# Designing a Nanobody Around a Lysine: A Worked Example

A single lysine gives this site its character. It stands on a strand of the target, its long side chain ending in a positive charge, with greasy residues following it along the same strand. A binder here must satisfy that charge and cover the greasy surface as well.

The target is a bacterial endonuclease, an enzyme that cuts within nucleic acid chains; the sequence may be one domain of it. The binder is a nanobody, a single antibody domain that grips mainly through three loops, CDR1, CDR2 and CDR3. Everything below, structures and outcomes alike, was computed; nothing was measured in an assay.

Target: MSWSVYIILCSDDSLYTGISTDVERRFHQHQTGKGAKYFRSRQPQKIVFLDTGHCHSSAAQLEMQIKKMKRIDKARLISTRNTQVTEEK

Starting binder: QVQLQESGGGLVQPGGSLRLSCAASGLTSGLLFMSWYRQAPGKERELVATTNLATGSTQYADSVKGRFTISRDNAKNTVSLQMNSLKPEDTAVYYCNLQRVRDNRLTNYWGQGTQVTVSS

Predicted structure:
Amino acid sequence: MSWSVYIILCSDDSLYTGISTDVERRFHQHQTGKGAKYFRSRQPQKIVFLDTGHCHSSAAQLEMQIKKMKRIDKARLISTRNTQVTEEK
Amino acid sequence: QVQLQESGGGLVQPGGSLRLSCAASGLTSGLLFMSWYRQAPGKERELVATTNLATGSTQYADSVKGRFTISRDNAKNTVSLQMNSLKPEDTAVYYCNLQRVRDNRLTNYWGQGTQVTVSS
């Protein structure tokens, strides 16, 4: 089961870091009050970072590293990861 | 296939207004966010405004709050950015962005960009 590390831009301009095996479902849980306590006082607005393909332990380690970053370093991480990927149908 | 088409850029005097539009086609399922980004010469692309296509919730960069408004035409898959009280520092290429999250994958689609120049 593959784990993803994600960052959410919140309504108060804060950045929330988490891990999940299903980011779409987890975002919905945060949005509807069934997720993290952090979202009791703010709304999740947008996923701004997603890094997938982890085992649980590597996701948790990256999550911890990101949580320790200053805002400017998080912004750089988000900017460098937002490479365009074209999805064909 | 997803395609984005921006329009509405131009030259305007300080204090003036412009309205940018982004028409999206080929939209699919998933978590969908539409946003405006901007990039001035020599600077990194920065988020200006974003909206969640499902809920309509919006958020703005601090530098544009109170001056810019993002809105959506539900019937036409068009997102607009109303830019009022424009300043020279708003000069940039403005890009429409669609972000799709589905199956633990984040995909970004970008428009071609439209130039906004604020000059006296």

Residues are numbered sequentially along each chain. The lysine is target Lys46. In the starting model, binder Phe33 (CDR1) and Thr50 (CDR2) packed against it, and binder Ser35 hydrogen-bonded to it. Binder Leu106 (CDR3) covered target Ile47 and Leu50. Binder Leu31 (CDR1) lay on target Glu24 and Phe27, and the side chain of binder Asn104 (CDR3) hydrogen-bonded to the backbone of target Thr21 and Val23. Each round below introduced one or more mutations into the baseline, the best design so far.

## L31V, V101T and D103N

With L31V, V101T and D103N introduced, the predicted affinity of the binder for the target fell sharply, and the baseline stood. Leu31 had packed on target Glu24 and Phe27, Val101 on target Ile47, while Asp103 only skirted Glu24. The variant's placement could not be modelled reliably. One plausible reason is lost greasy contact, since valine is smaller than leucine and threonine more polar than valine, but the three changes were not separated.

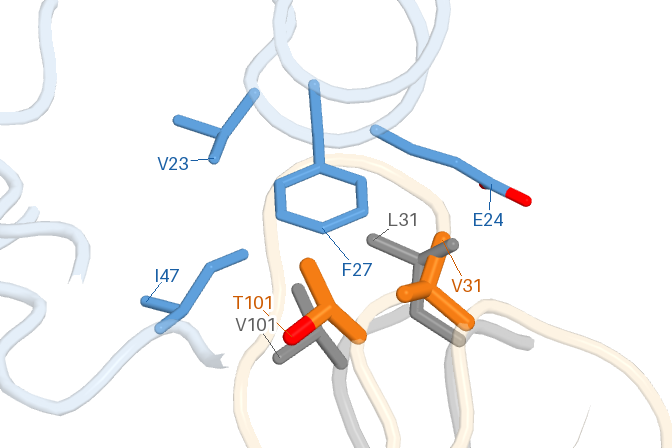
L31V and V101T in close-up, with the old side chains gray, the new ones orange, and target residues Val23, Glu24, Phe27 and Ile47 blue. In every panel, a dashed line is a polar contact in that particular model; only those that persist from model to model count as bonds in the text.

## N52H

The N52H variant was assessed next, and its predicted binding was weaker than that of the baseline, which was kept. Asn52, in CDR2, had made only slight contact with target Phe27, Gln31 and Gln45. The model gave no dependable position for His52. Histidine is the larger side chain, so crowding is a reasonable inference, though not one the model could show.

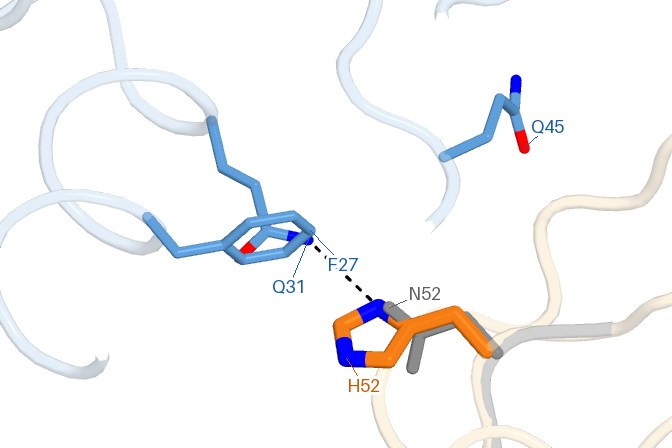
N52H in close-up, with target residues Phe27, Gln31 and Gln45.

## T55S, Q59L and R100N

The thing to know about T55S, Q59L and R100N is that together they were predicted to strengthen the interaction with the target, and all three entered the baseline. Gln59 had hydrogen-bonded to target Asp13 and the backbone of Cys10, and had packed on Leu9, Ser11 and Gln45. Leu59 gave up those hydrogen bonds but still packed on Leu9 and Gln45. Ser55 now packed on target Gln31, and binder Ser57 gained packing on Gln43. Residue 100 had no steady contact before or after. Leucine's match to greasy Leu9 may have helped, but the gain belongs to the trio.

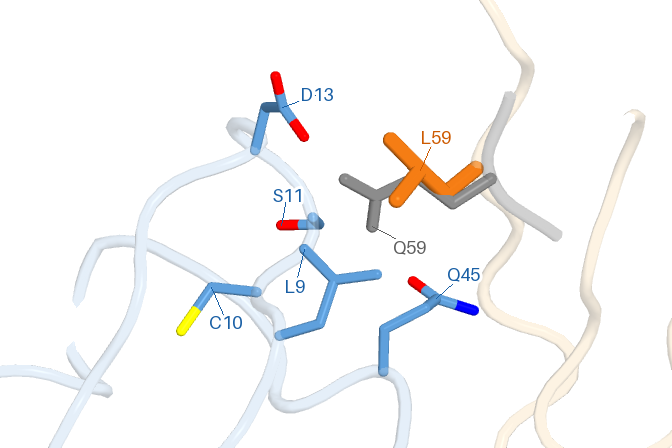
Q59L in close-up, with target residues Leu9, Cys10, Ser11, Asp13 and Gln45.

## D103N

D103N was predicted to make the binder bind the target no differently, and the baseline was left unchanged. Asp103 had hydrogen-bonded through its backbone to target Glu24, with its own negative charge close to that of the glutamate. Asn103 kept the backbone bond and removed the like charge. The repulsion was probably too mild to matter much here.

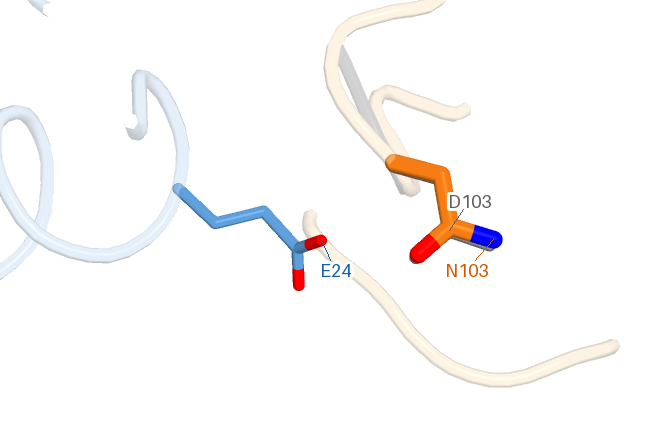
D103N in close-up, with target residue Glu24.

## N52L, L59I and Y109H

Annotated as a set, N52L, L59I and Y109H made a probably much worse binder, by prediction, and were dropped. In the baseline, Asn52 hydrogen-bonded to target Gln31, Leu59 packed on Leu9 and Gln45, and Tyr109 packed on Glu88. None of the replacements could be placed with confidence. Leucine at 52 cannot form a side-chain hydrogen bond, which may be part of the cost; the shares of the other two are unknown.

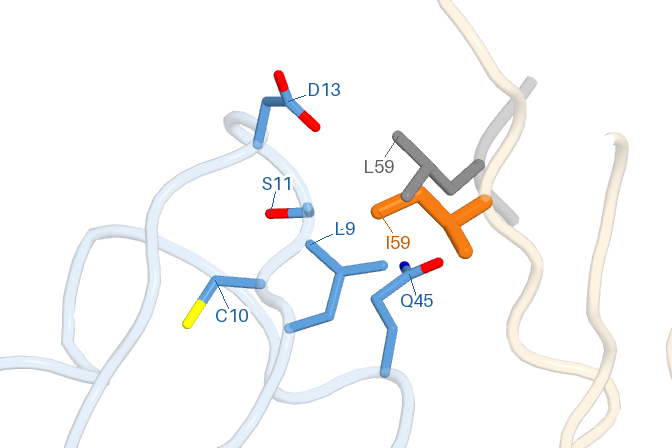
L59I in close-up, with target residues Leu9, Cys10, Ser11, Asp13 and Gln45.

## T50I, S57A and Y109Q

With T50I, S57A and Y109Q introduced, the predicted affinity for the target fell by a wide margin, and the baseline stayed. Thr50 had sat lightly against target Gln45 and Lys46, Ser57 had packed on Gln43 and hydrogen-bonded to Gln45, and Tyr109 had packed on Glu88. No reliable pose emerged. Alanine lacks the hydroxyl that serine offered Gln45, a likely loss, though not one tested alone.

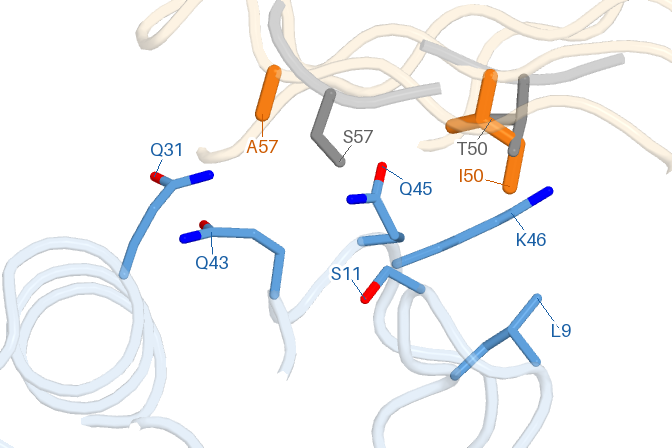
S57A and T50I in close-up, with target residues Leu9, Ser11, Gln31, Gln43, Gln45 and Lys46.

## F33Q, N108K and Y109K

The variant carrying F33Q, N108K and Y109K was assessed here, and its predicted binding was far weaker than that of the baseline, which was retained. Phe33 had packed on target Phe27, Gln45 and Lys46. Asn108 had paired backbone to backbone with Thr86 and Glu88 and packed on Glu87, and Tyr109 had packed on Glu88. The variant's own pose was not trustworthy. Glutamine gave up the aromatic ring and brought no charge to pair with Lys46, which may have hurt. The new lysines, near target glutamates, did not rescue the set.

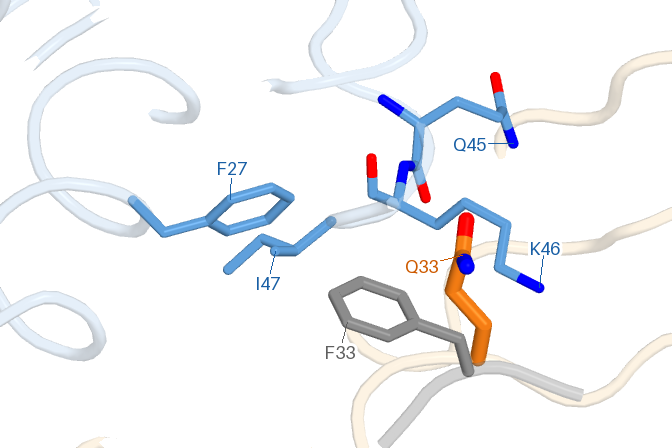
F33Q in close-up, the variant laid onto the earlier design's pose, with target residues Phe27, Gln45, Lys46 and Ile47.

## G30M, L31Q and R105S

The thing to know about G30M, L31Q and R105S is that the set was predicted to weaken the interaction with the target severely, and it was not carried forward. Leu31 had packed on target Glu24 and Phe27. Gly30 had lightly touched Glu24, and Arg105 had lightly touched Leu50, Gln84 and Thr86. The new contacts could not be resolved. Polar glutamine is probably a poorer partner than leucine for the ring of Phe27, but the other two changes may also have contributed.

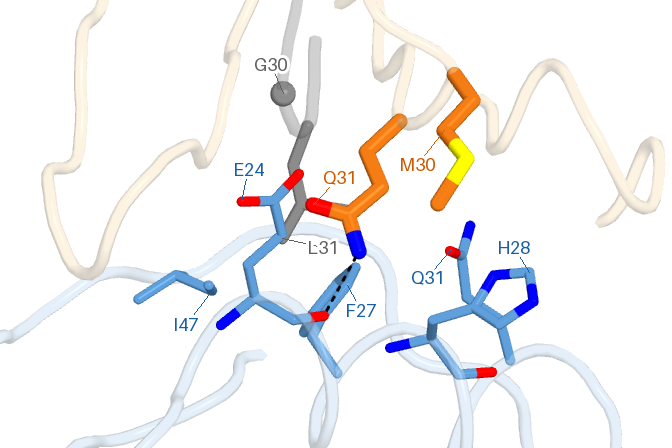
L31Q and G30M in close-up, with target residues Glu24, Phe27, His28, Gln31 and Ile47.

## S57H, T58Y and R102M

S57H, T58Y and R102M were together predicted to make the binder bind the target much worse, so the baseline did not move. Ser57 had packed on target Gln43 and hydrogen-bonded to Gln45; Thr58 had lightly touched Gln45, and Arg102 had lightly touched Glu24. The model settled on no convincing arrangement. Two small CDR2 side chains had become large rings at once, so crowding is a fair suspicion.

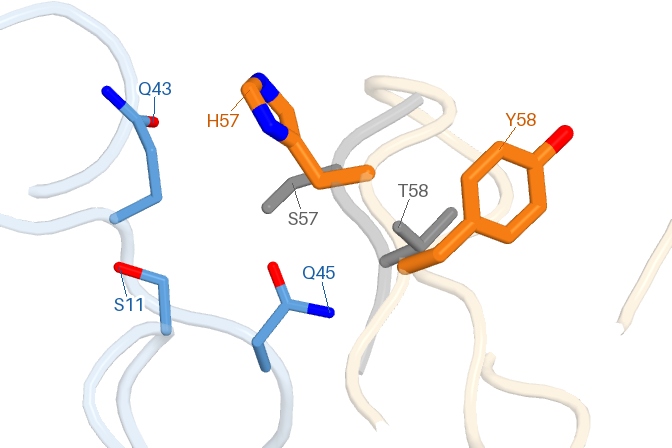
S57H and T58Y in close-up, with target residues Ser11, Gln43 and Gln45.

## G30S, L31D and T50S

Annotated as a set, G30S, L31D and T50S made a probably much worse binder, by prediction, and the baseline remained. Leu31 had packed on target Glu24 and Phe27, while Gly30 had lightly touched Glu24 and Thr50 had lightly touched Gln45 and Lys46. The modelled pose was again too uncertain to read. Aspartate at 31 would put a negative charge where leucine had met negatively charged Glu24, so repulsion is the likeliest contributor.

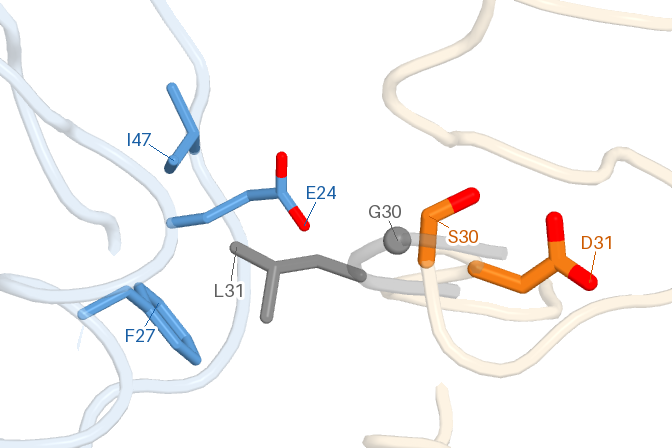
L31D and G30S in close-up, the variant laid onto the earlier design's pose, with target residues Glu24, Phe27 and Ile47.

## T50S, N104T and L106W

With T50S, N104T and L106W introduced, the predicted affinity for the target dropped heavily, and the baseline was kept. Leu106 had packed on target Ile47, Leu50 and Val85 and paired backbone to backbone with Thr86. The side chain of Asn104 had hydrogen-bonded to the backbone of Thr21 and Val23, and Thr50 had made light contact with Gln45 and Lys46. The new interface could not be pinned down. Tryptophan is much bulkier than leucine and may not have fitted, but the round cannot separate that from the loss of Asn104.

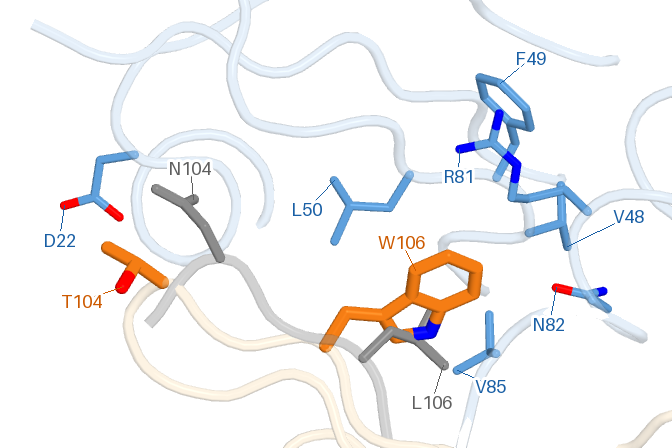
L106W and N104T in close-up, with target residues Asp22, Val48, Phe49, Leu50, Arg81, Asn82 and Val85.

## N52W

The N52W variant was assessed on its own, and its predicted binding was far weaker than that of the baseline, which stood. Asn52 had hydrogen-bonded to target Gln31. No believable position was found for Trp52. A very large aromatic side chain had replaced a small polar one, so both crowding and the lost hydrogen bond are plausible.

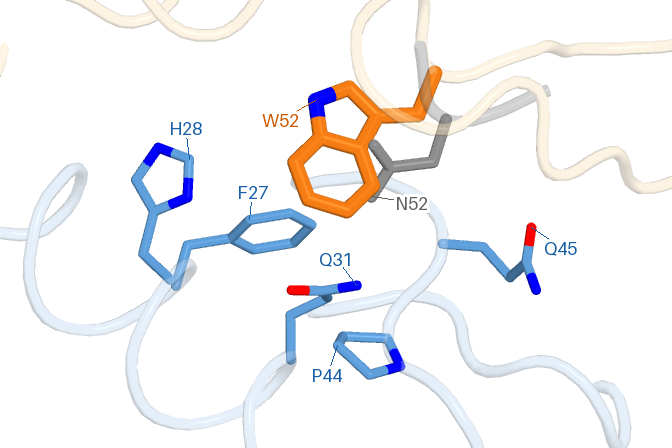
N52W in close-up, with target residues Phe27, His28, Gln31, Pro44 and Gln45.

## F33D

The thing to know about F33D is that it was predicted to strengthen the interaction with the target, and it became part of the baseline. Phe33 had packed on target Phe27, Gln45 and Lys46. Asp33 kept only Lys46, but formed a salt bridge with it. Around it, binder Leu31 exchanged packing on Glu24 for packing on Ile47, Thr50 packed on Lys46, and Ser57 lost its packing on Gln43. The pairing of opposite charges probably repaid the lost aromatic contact.

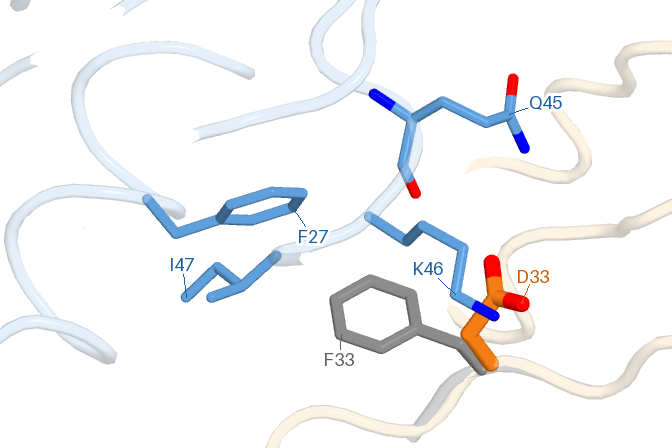
F33D in close-up, with target residues Phe27, Gln45, Lys46 and Ile47.

## T51P, N52K and L106S

T51P, N52K and L106S were together predicted to make the binder bind the target much worse, and none was kept. Asn52 had hydrogen-bonded to target Gln31 and to the backbone of Gln45, and Thr51 had brushed Gln45. Leu106 had packed on Ile47 and Val85, with backbone pairing to Gln84 and Thr86. The variant had no dependable pose. Serine is small and polar, a likely poor cover for Ile47 and Val85, though the other changes may share the blame.

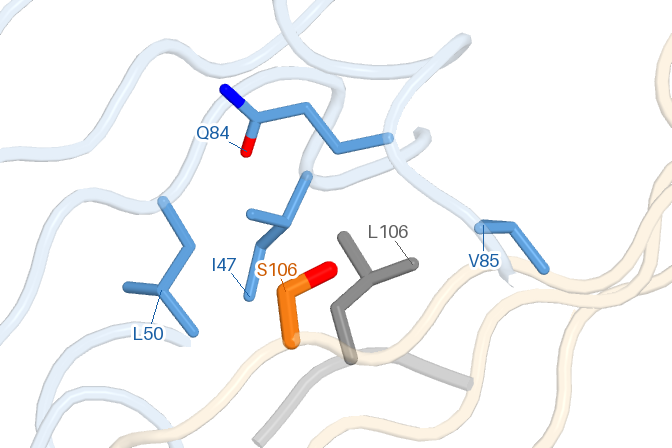
L106S in close-up, with target residues Ile47, Leu50, Gln84 and Val85.

## D33F, Q99T and D103N

Annotated as a set, D33F, Q99T and D103N made a probably better binder, by prediction, and all three were carried forward. Position 33 thus returned to phenylalanine, which packed on target Phe27, Gln45, Lys46 and Ile47 in place of the salt bridge. Gln99 had hydrogen-bonded to the backbone of Ile47; Thr99 instead hydrogen-bonded to Lys46 and packed on it. Asn103 made a backbone hydrogen bond to Glu24, and binder Asn97 gained a hydrogen bond to Lys46. Leu31 returned to Glu24 but left Ile47, Thr50 lost its packing on Lys46, and Leu106 exchanged Val85 for Val48. The new polar contacts to Lys46 may have made up for the lost charge pair, but the credit stays with the set.

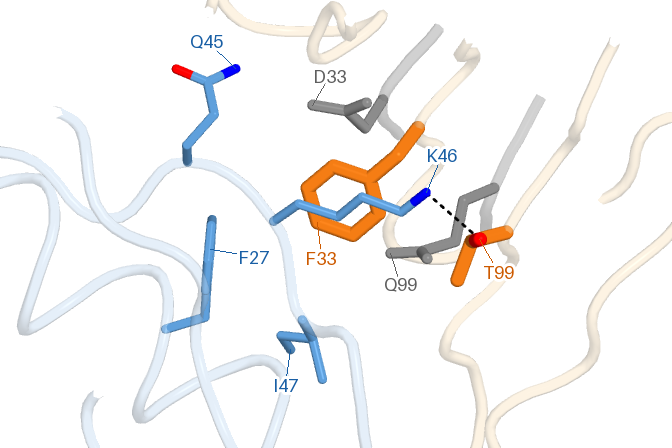
D33F and Q99T in close-up, with target residues Phe27, Gln45, Lys46 and Ile47.

## N52S, S55Y and N104F

With N52S, S55Y and N104F introduced, the predicted affinity for the target fell steeply, and the baseline was unchanged. Ser52 lost the light contacts of Asn52 with target Phe27, Gln31 and Gln45, while Tyr55 gained packing on Phe27 and His28. Phe104 packed on Thr52 and hydrogen-bonded to it through its backbone, but the side-chain bonds of Asn104 to the backbone of Thr21 and Val23 were gone. Contacts from binder Thr50 and Ser57 to Gln45, and from Asn103 to Glu24, were lost too. Phenylalanine's side chain cannot hydrogen-bond, which probably mattered.

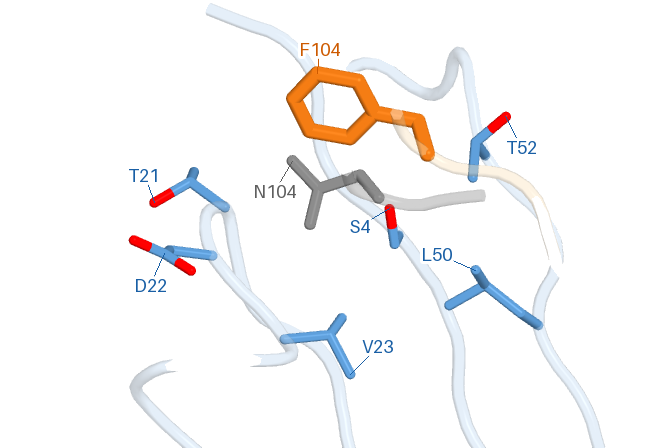
N104F in close-up, with target residues Ser4, Thr21, Asp22, Val23, Leu50 and Thr52.

## N104D, R105F and Y109T

The variant carrying N104D, R105F and Y109T was assessed here, and its predicted binding was far weaker than that of the baseline, which was retained. Asp104 lost the hydrogen bonds to the backbone of target Thr21 and Val23 and only grazed Thr52. Phe105 made slight contact with Leu50 and Thr52, and residue 109 had no steady contact before or after. Binder Asn103 gained a side-chain hydrogen bond to the backbone of Val23 but lost its backbone bond to Glu24. Phe33 also left Ile47, and Ser57 lost its backbone bond to Gln45. The negative charge brought in at 104, near target Asp22, may have been unwelcome.

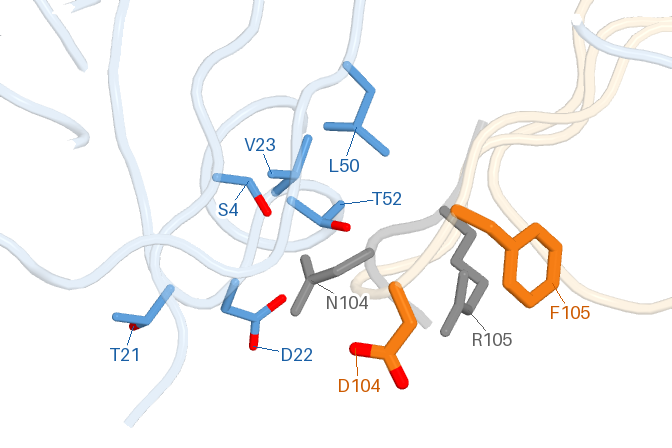
N104D and R105F in close-up, with target residues Ser4, Thr21, Asp22, Val23, Leu50 and Thr52.

## The Final Design

The best design overall was the one that took up D33F, Q99T and D103N. Relative to the start it carried T55S, Q59L, Q99T, R100N and D103N, with its original Phe33 restored, and its predicted binding was far stronger than the start's.

Final binder: QVQLQESGGGLVQPGGSLRLSCAASGLTSGLLFMSWYRQAPGKERELVATTNLASGSTLYADSVKGRFTISRDNAKNTVSLQMNSLKPEDTAVYYCNLTNVRNNRLTNYWGQGTQVTVSS

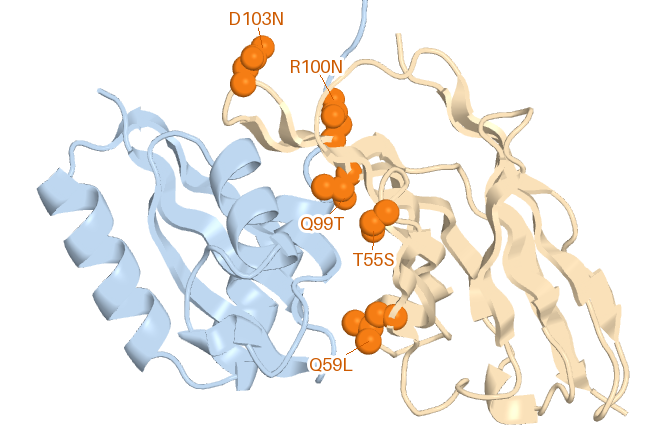
The whole final complex, with the target pale blue, the binder pale orange, and the side chains that differ from the start shown as orange spheres.

## What This Target Wants from a Binder

The predictions favor a binder that surrounds target Lys46 with polar groups while covering the greasy strand beside it. In the final model, binder Ser35, Tyr37, Asn97 and Thr99 all hydrogen-bonded to that lysine. Position 33 accepted either an aromatic ring, which also covered Phe27 and Ile47, or an aspartate, which paired with the charge; glutamine, offering neither, appeared only in a set that failed.

Greasy side chains of the right size are favored at three places: Leu31 over Phe27, Leu59 over Leu9, and Leu106 over the run from Ile47 to Leu50. Every replacement tried at 31 and 106, and isoleucine at 59, came in a losing set, so the preference is consistent but not isolated.

Small polar residues are favored where the binder meets polar groups. Asn52 has the clearest support, since histidine and tryptophan each did worse there on their own. Asn104, with its bonds to the backbone of Thr21 and Val23, and Ser57, with its bond to Gln45, were lost only in sets that failed. Position 103 was more forgiving: aspartate and asparagine performed alike when exchanged alone, perhaps because the contact to Glu24 ran through the backbone.

What the predictions advise against is bulk at position 52, polar or charged replacements for Leu31, and the loss of Asn104. Negative charge needs particular care: it was welcome beside Lys46, but probably not facing Glu24 from position 31.